Scientist: The target is a cyclophilin-like domain-containing protein from Erysipelotrichaceae. Its site spans strands, neighbouring loops and a helical stretch.

Target sequence: MKVKFSDQYGNDVTYEVKESELGYAFERMLPMTVKMTKSGTREFSFSAPKKMNCFGAELAPGGIEALCYHQPWNEIILYYGGYSEYEDLYELGKPVDGFGAVRNLRGLVTVEKIA

Starting minibinder, 94 residues: SEQLKELLADFRKEAPGALEEMKAKLAAAGRKPSEMTDDDVNELRQAFRVVANRVYDRRKAEDPGFKATSKSLSEYNVRSAQIFEKTLAALQAQ

Predicted structure:
């Protein structure tokens, strides 16, 4: 499924979200508007509205850019810099459009399924 | 384990910096901790998680005897999140 993050300043990023139990749990919370907080130097994050079930999910393998879920803290994370495999960190999806814009997302961000 | 205790001790030492930053932000806006919005709470939670990750990453990078196992890291992630929730509850009860 395709999920778009868009801010009020013309920055958009679209992720291909996995068709998994975790991906469906994420889909069920859409659409939403969230205030993103820049965390560190390579990620944006926001708290998920509800805890998501990660049963049977595989850990995110690491990489450069991904949409992830960290279950113990209940946070959805948009990585835009290098990140490593980390316990209880699961990949929701990878960017398919606009990934250069993730570092520029700010303020209120709309999250919506588009396909 | 001793690694878990050391990680949690470091987290407890460093997390209050994030708490003080939030308190200062609220005070500058003329607001008490009891007046934190859901957005304020989410901001504080994210700040604590960043501290927890920094503590872990530093230990992994700097201690050649450090053994990162799935179990020990999962326990640390759960325990640090629990410390945050207790801290938040105490703050909001004031």
């Amino acid at each position: 499924m395709k999920v778009k993050f868009s801010d009020q300043y013309g920055n958009d990023v679209t992720y291909e979200v996995k068709e998994s139990e975790l991906g469906y749990a994420f889909e069920r919370m859409l659409p939403m508007t969230v205030k993103m907080t820049k965390s560190g130097t390579r990620e944006f994050s926001f708290s998920a509205p509800k805890k998501m079930n990660c049963f049977g999910a595989e850990l995110a393998p690491g990489g450069i850019e991904a949409l992830c879920y960290h279950q113990p803290w209940n946070e959805i994370i948009l990585y835009y810099g290098g990140y490593s495999e980390y316990e209880d960190l699961y990949e929701l999806g990878k960017p398919v459009d606009g990934f250069g814009a993730v570092r520029n997302l700010r303020g209120l961000v709309t999250v919506e399924k588009i396909a | 384990s001793e690694q878990l205790k050391e990680l949690l001790a470091d987290f407890r030492k460093e997390a209050p910096g994030a708490l003080e930053e939030m308190k200062a932000k609220l005070a500058a806006a003329g607001r008490k901790p009891s007046e934190m919005t859901d957005d304020d709470v989410n901001e504080l939670r994210q700040a604590f998680r960043v501290v927890a990750n920094r503590v872990y990453d530093r230990r992994k990078a700097e201690d050649p005897g450090f053994k990162a196992t799935s179990k020990s890291l999962s326990e640390y992630n759960v325990r640090s999140a629990q410390i945050f929730e207790k801290t938040l509850a105490a703050l909001q009860a004031q």

Colleague: The structures and binding outcomes here are all predictions, with no measured affinity behind them.

Scientist: What does Q46->G do, in the binder's second helix?

Colleague: The starting design has no reliable placement, so Q46's partners are unknown. The variant is predicted to bind better and becomes the reference. G46's backbone hydrogen-bonds to target E75; removing the side chain may let the helix approach more closely.

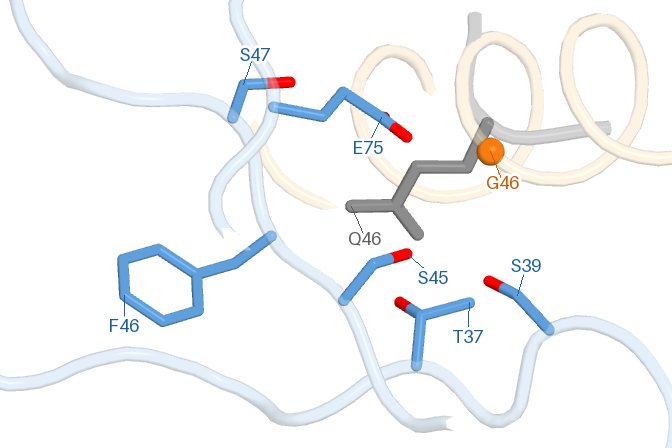
Q46->G near target S39, S45 and E75, with the old side chain gray, the new residue orange and target residues blue. Throughout, dashed lines are the polar contacts of just the one model drawn; the discussion ignores those that don't recur across predictions.

Scientist: And D39->N with F84->W?

Colleague: Binder D39, in helix two, rests against target K35, and F84, in helix three, against target W73. The pair comes out behind in the prediction, without a dependable pose. Lost charge or added bulk could be responsible.

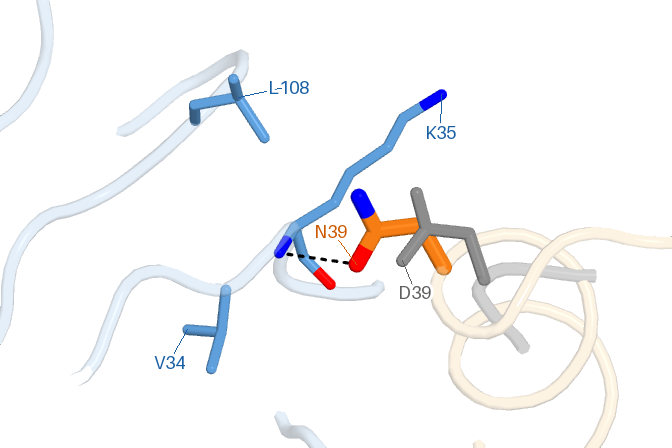
D39->N beside target V34, K35 and L108.

Scientist: What about reversing a charge in helix two, R49->E?

Colleague: R49 forms salt bridges with target E43 and E75, hydrogen-bonds to S45, and lies against H70, W73 and I77. The predicted effect is strongly negative, and the placement becomes uncertain. Glutamate probably repels the acids that arginine paired with.

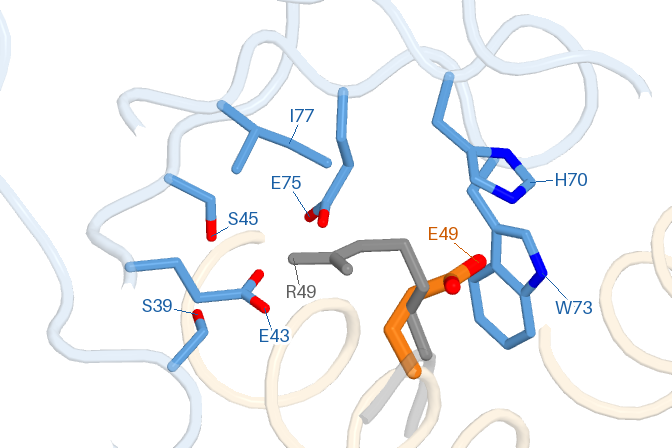
R49->E overlaid on the earlier pose, near target E43, W73 and E75.

Scientist: Does R31->K matter, in a binder loop?

Colleague: R31 has no lasting contact with the target. This variant is predicted to bind far better and is the new reference. K31 has no steady partner either. Elsewhere, binder N77 gains a hydrogen bond to target Y86 while A81 leaves target P72, but the contacts don't explain how lysine helps.

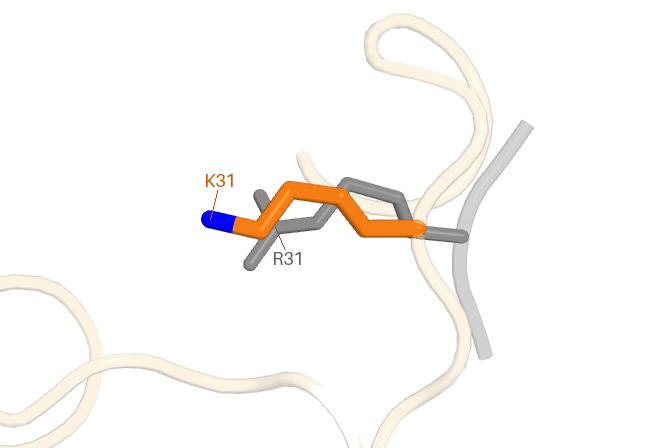
R31->K, with no target residue close enough to show.

Scientist: How about L73->G and S80->P, both in helix three?

Colleague: L73 leans on target E87, and S80 grazes target W73. Together they make a much poorer predicted binder with no settled pose. Glycine is flexible and proline lacks a backbone hydrogen-bond donor, so either may disrupt the helix.

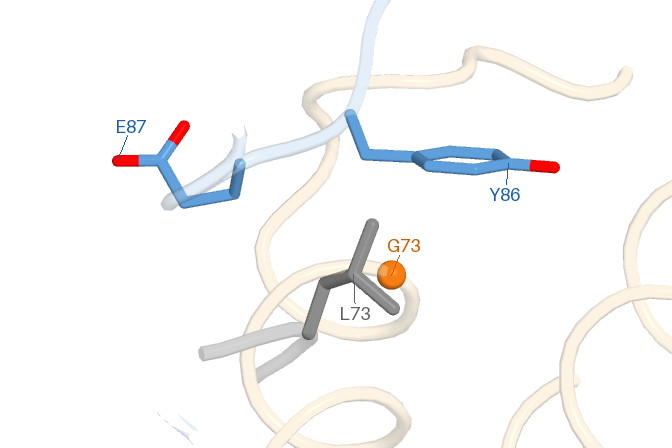
L73->G beside target Y86 and E87.

Scientist: Suppose R49->I comes with A81->L?

Colleague: R49 bridges target E43 and E75, while A81, in helix three, touches target W73. The variant falls far behind in the prediction and cannot be placed reliably. Isoleucine cannot form those salt bridges, a likely cause, though leucine may also crowd the tryptophan.

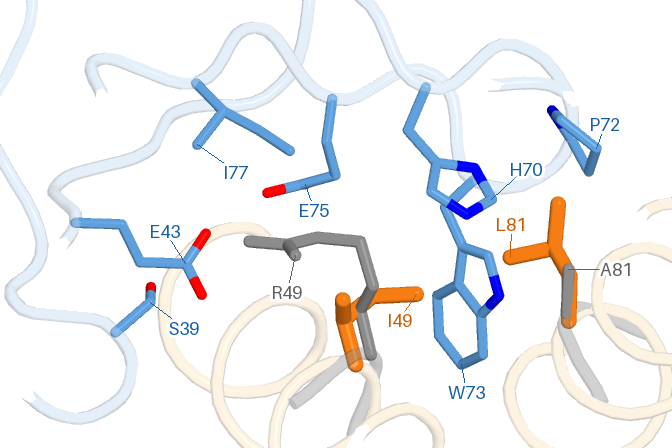
R49->I and A81->L overlaid on the earlier pose, near target E43, P72, W73 and E75.

Scientist: And the polar pair R49->N and S70->E?

Colleague: R49 holds the same acids, and S70, in helix three, hydrogen-bonds to target E87. Predicted binding is far worse, with the pose unresolved. Asparagine is probably too short and neutral to replace arginine, and the new glutamate might repel target E87.

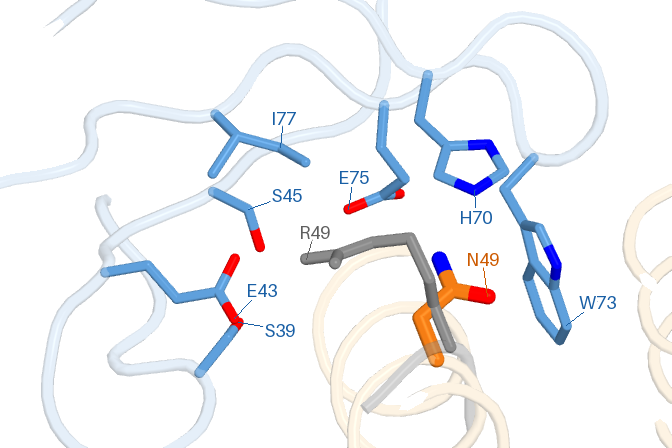
R49->N overlaid on the earlier pose, near target E43, S45 and E75.

Scientist: What happens with G46->D and N53->I in helix two?

Colleague: G46 just brushes target S39, S45 and E75; N53 hydrogen-bonds to target Y86. The combination is predicted to be very harmful. The binder shifts, with D46 hydrogen-bonding to target S47 but sitting near the negative E75, and I53 touching target S39. Binder N42 loses its bond to target S47. Repulsion and lost hydrogen bonds may both contribute.

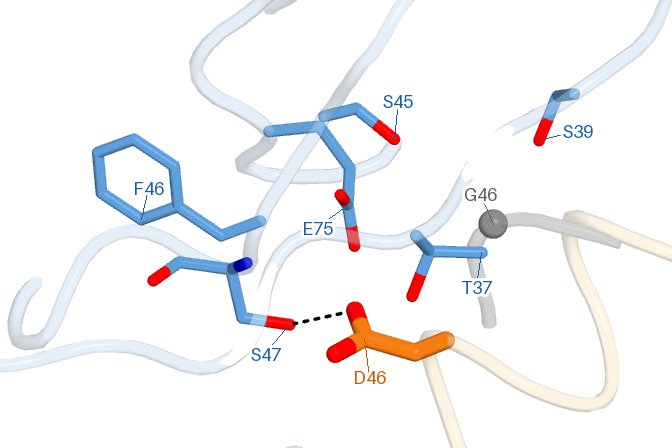
G46->D among target S39, S45, S47 and E75.

Scientist: What of R45->E with S70->K?

Colleague: R45, in helix two, hydrogen-bonds to target S47 and lies along W73 and E75; binder S70 bonds to target E87. This is a far poorer predicted binder, lacking a clear pose. An acid beside target E75 is a plausible problem, although lysine's share is unknown.

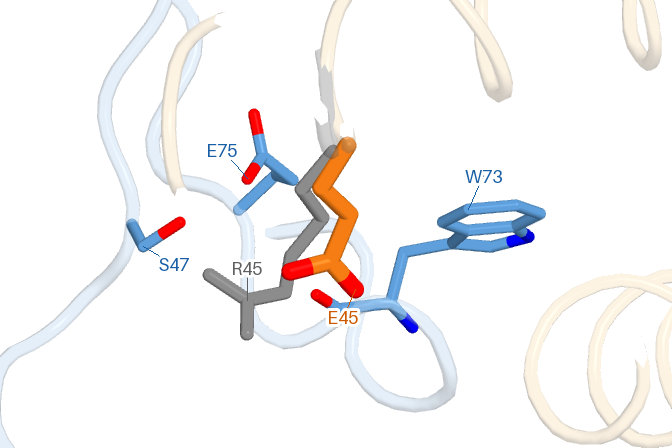
R45->E overlaid on the earlier pose, beside target S47, W73 and E75.

Scientist: And R49->L alone?

Colleague: Besides pairing with the acids, R49 contacts target H70, W73 and I77. Leucine is predicted to bind much worse, with no trustworthy placement. This suggests that hydrophobic packing cannot substitute for arginine's reach and charge.

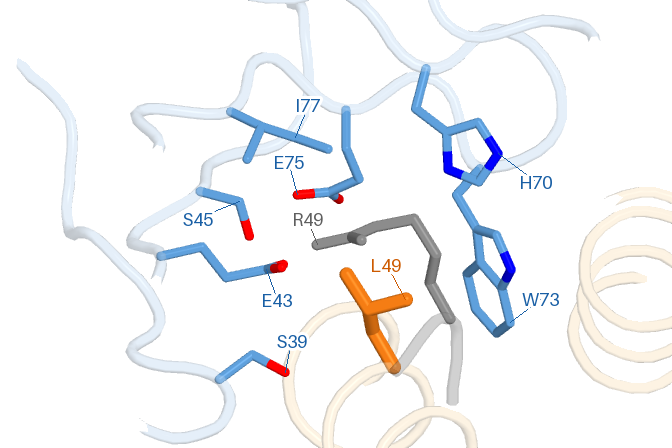
R49->L among target E43, H70, W73, E75 and I77.

Scientist: How do S72->N and S74->G fare in helix three?

Colleague: S72 has no regular target partner, whereas S74 hydrogen-bonds to target D88. Their predicted effect is strongly negative, leaving the pose in doubt. Glycine removes the hydroxyl and may loosen the helix, but neither mutation is isolated.

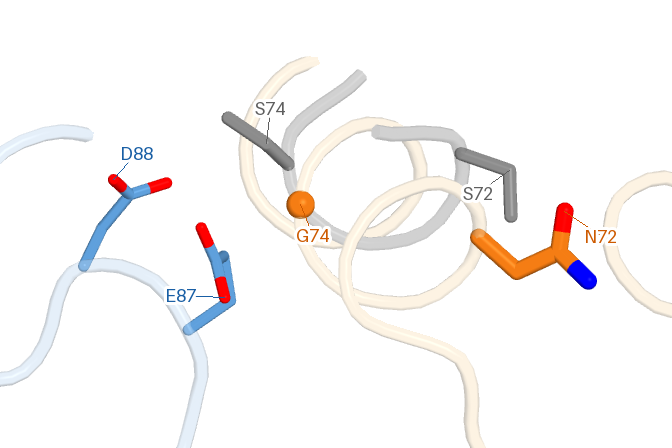
S74->G and S72->N, with target E87 and D88.

Scientist: What about larger side chains, F48->W and A81->I?

Colleague: F48, from helix two, and A81, from helix three, both meet target W73. The prediction puts this variant far behind, with no dependable arrangement. There may be too little room around that ring for the combined bulk.

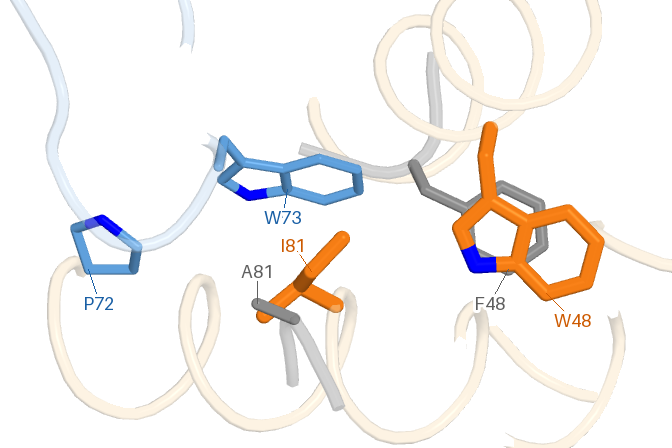
A81->I and F48->W beside target P72 and W73.

Scientist: And N42->K with V50->N, along helix two?

Colleague: N42 hydrogen-bonds to target S47, and V50 sits against target S39 and G40. The pair is predicted to bind far worse, and its position is uncertain. Lysine may fit the hydrogen bond poorly, or asparagine may spoil valine's close packing.

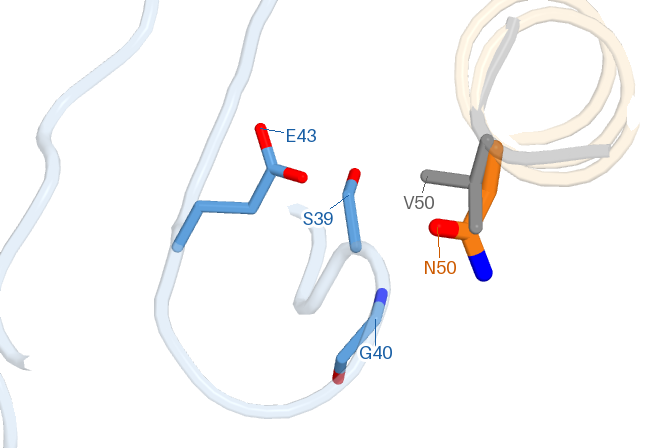
V50->N overlaid on the earlier pose, near target S39, G40 and E43.

Scientist: What does F48->V do by itself?

Colleague: F48 presses against target W73. Valine is predicted to be harmful. It still touches the tryptophan, but binder N77 loses its hydrogen bond to target Y86. The smaller side chain perhaps supports the interface less well.

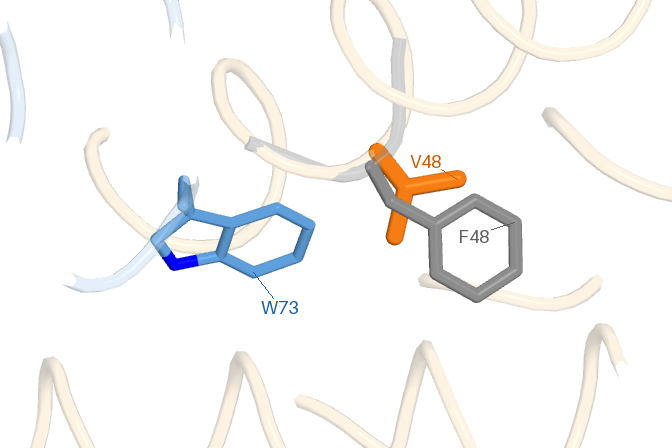
F48->V beside target W73.

Scientist: How about G17->P in helix one and N77->H in helix three?

Colleague: G17 has no consistent target contact. N77 touches target H70 and P72 and hydrogen-bonds to Y86, D88 and the E87 backbone. The variant comes out ahead in the prediction, so both mutations join the reference. H77 nestles against target H70, W73 and Y86, hydrogen-bonding to W73, while P17 finds no steady partner. Binder R49 gains a hydrogen bond to target H70, and N53 to target S39 and E43, though some contacts disappear, including N42's bond to target S47. Histidine's polar ring may suit this aromatic patch, but proline could contribute indirectly.

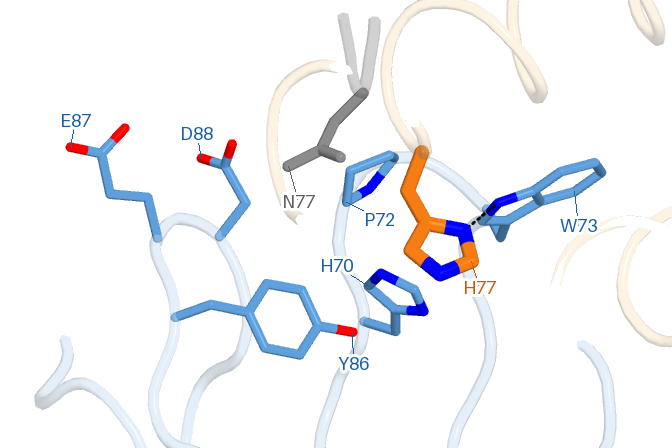
N77->H among target H70, P72, W73 and Y86.

Scientist: And P64->K in a loop, with Y76->F in helix three?

Colleague: Neither original residue engages the target steadily. This is a better predicted binder, and both mutations are kept. The replacements also lack steady contacts, while binder R49 and S74 lose hydrogen bonds to target S45 and the E87 backbone, respectively. The contacts leave the gain unexplained.

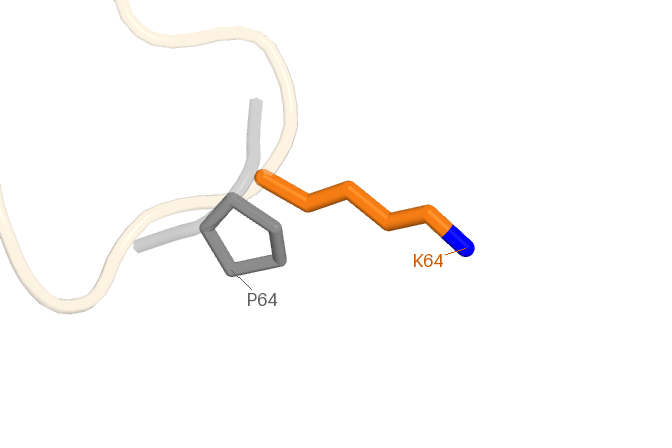
P64->K, with no target residue within drawing distance.

Scientist: What follows from N53->D and D57->T in helix two?

Colleague: N53 hydrogen-bonds to target S39 and E43, and D57 forms a salt bridge with target R42. The variant is predicted to bind much worse. D53 keeps the serine bond but brings negative charge near target E43, and T57 has no stable partner. Repulsion and the missing bridge probably outweigh binder R49's regained bridge to target E75.

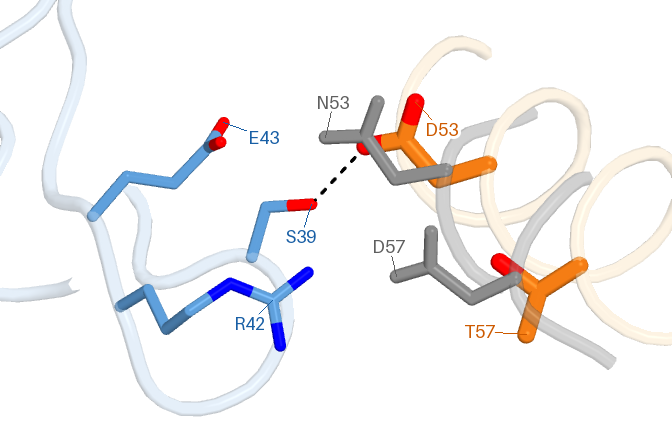
N53->D and D57->T near target S39, R42 and E43.

Scientist: What about R45->Q with L73->R?

Colleague: R45 contacts target S47, W73 and E75, and L73 now rests on target Y86. The pair is predicted to be harmless, with about the same binding, so the reference stays. Q45 hydrogen-bonds to target S47, E75 and the W73 backbone. R73 still touches target Y86 but approaches its positively charged R42. Gains and costs may cancel.

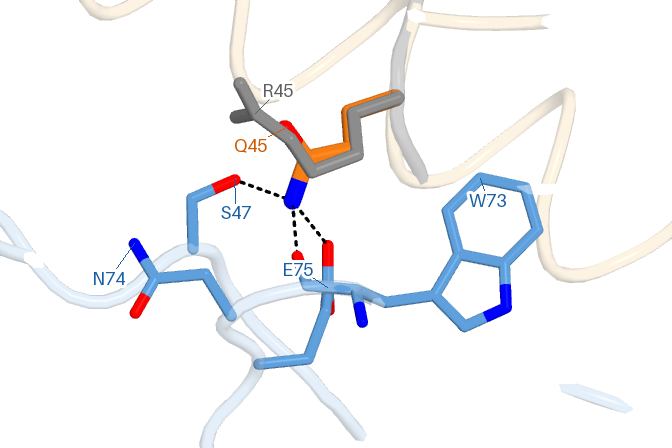
R45->Q beside target S47, W73, N74 and E75.

Scientist: And H77->Q?

Colleague: H77 lies against target H70 and W73 and hydrogen-bonds to the latter. The predicted effect is large and negative. Q77 retains that bond but packs against target P72 instead. Binder R49 loses its hydrogen bond to target H70, N53 its bond to target S39, and D57 its bridge to target R42. The ring's shape seems to help align the wider interface.

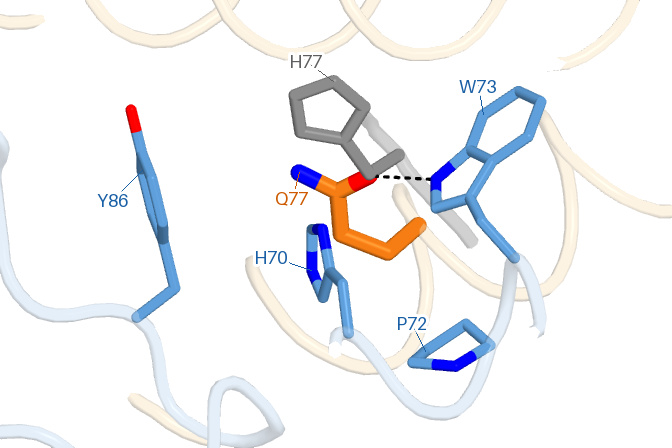
H77->Q among target H70, P72, W73 and Y86.

Scientist: Which design leads overall?

Colleague: The one carrying G17->P, R31->K, Q46->G, P64->K, Y76->F and N77->H. It is predicted to bind far better than the start, with a confidently modelled interface.

Its sequence: SEQLKELLADFRKEAPPALEEMKAKLAAAGKKPSEMTDDDVNELRGAFRVVANRVYDRRKAEDKGFKATSKSLSEFHVRSAQIFEKTLAALQAQ

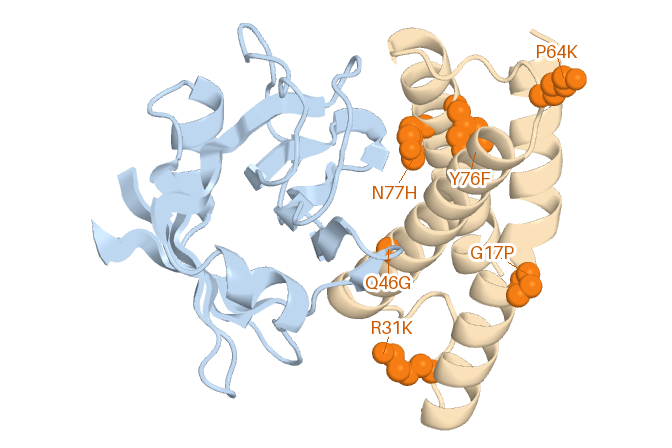
The final complex, with the target pale blue, the binder pale orange and side chains that differ from the start as orange spheres.

Scientist: So what does this target want from a binder?

Colleague: The predictions favor two helices combining polar contacts with a close fit around target W73. Helix two offers the long, positive R49 to the target's E43 and E75 patch, neutral N53 to target S39 and E43, and acidic D57 to target R42. Binder N42 and R45 hydrogen-bond to target S47, with glutamine apparently tolerated at 45. Glycine is favored at binder position 46 and phenylalanine at 48.

In helix three, H77's ring, small S80 and A81, and F84 surround target W73, while binder S70, L73 and S74 meet the target loop from Y86 to D88. The predictions disfavor every tested replacement of R49, valine at 48 and glutamine at 77. Paired mutations suggest, less firmly, avoiding acids beside the target's acids, extra bulk around its tryptophan, and glycine or proline along helix three's contact face.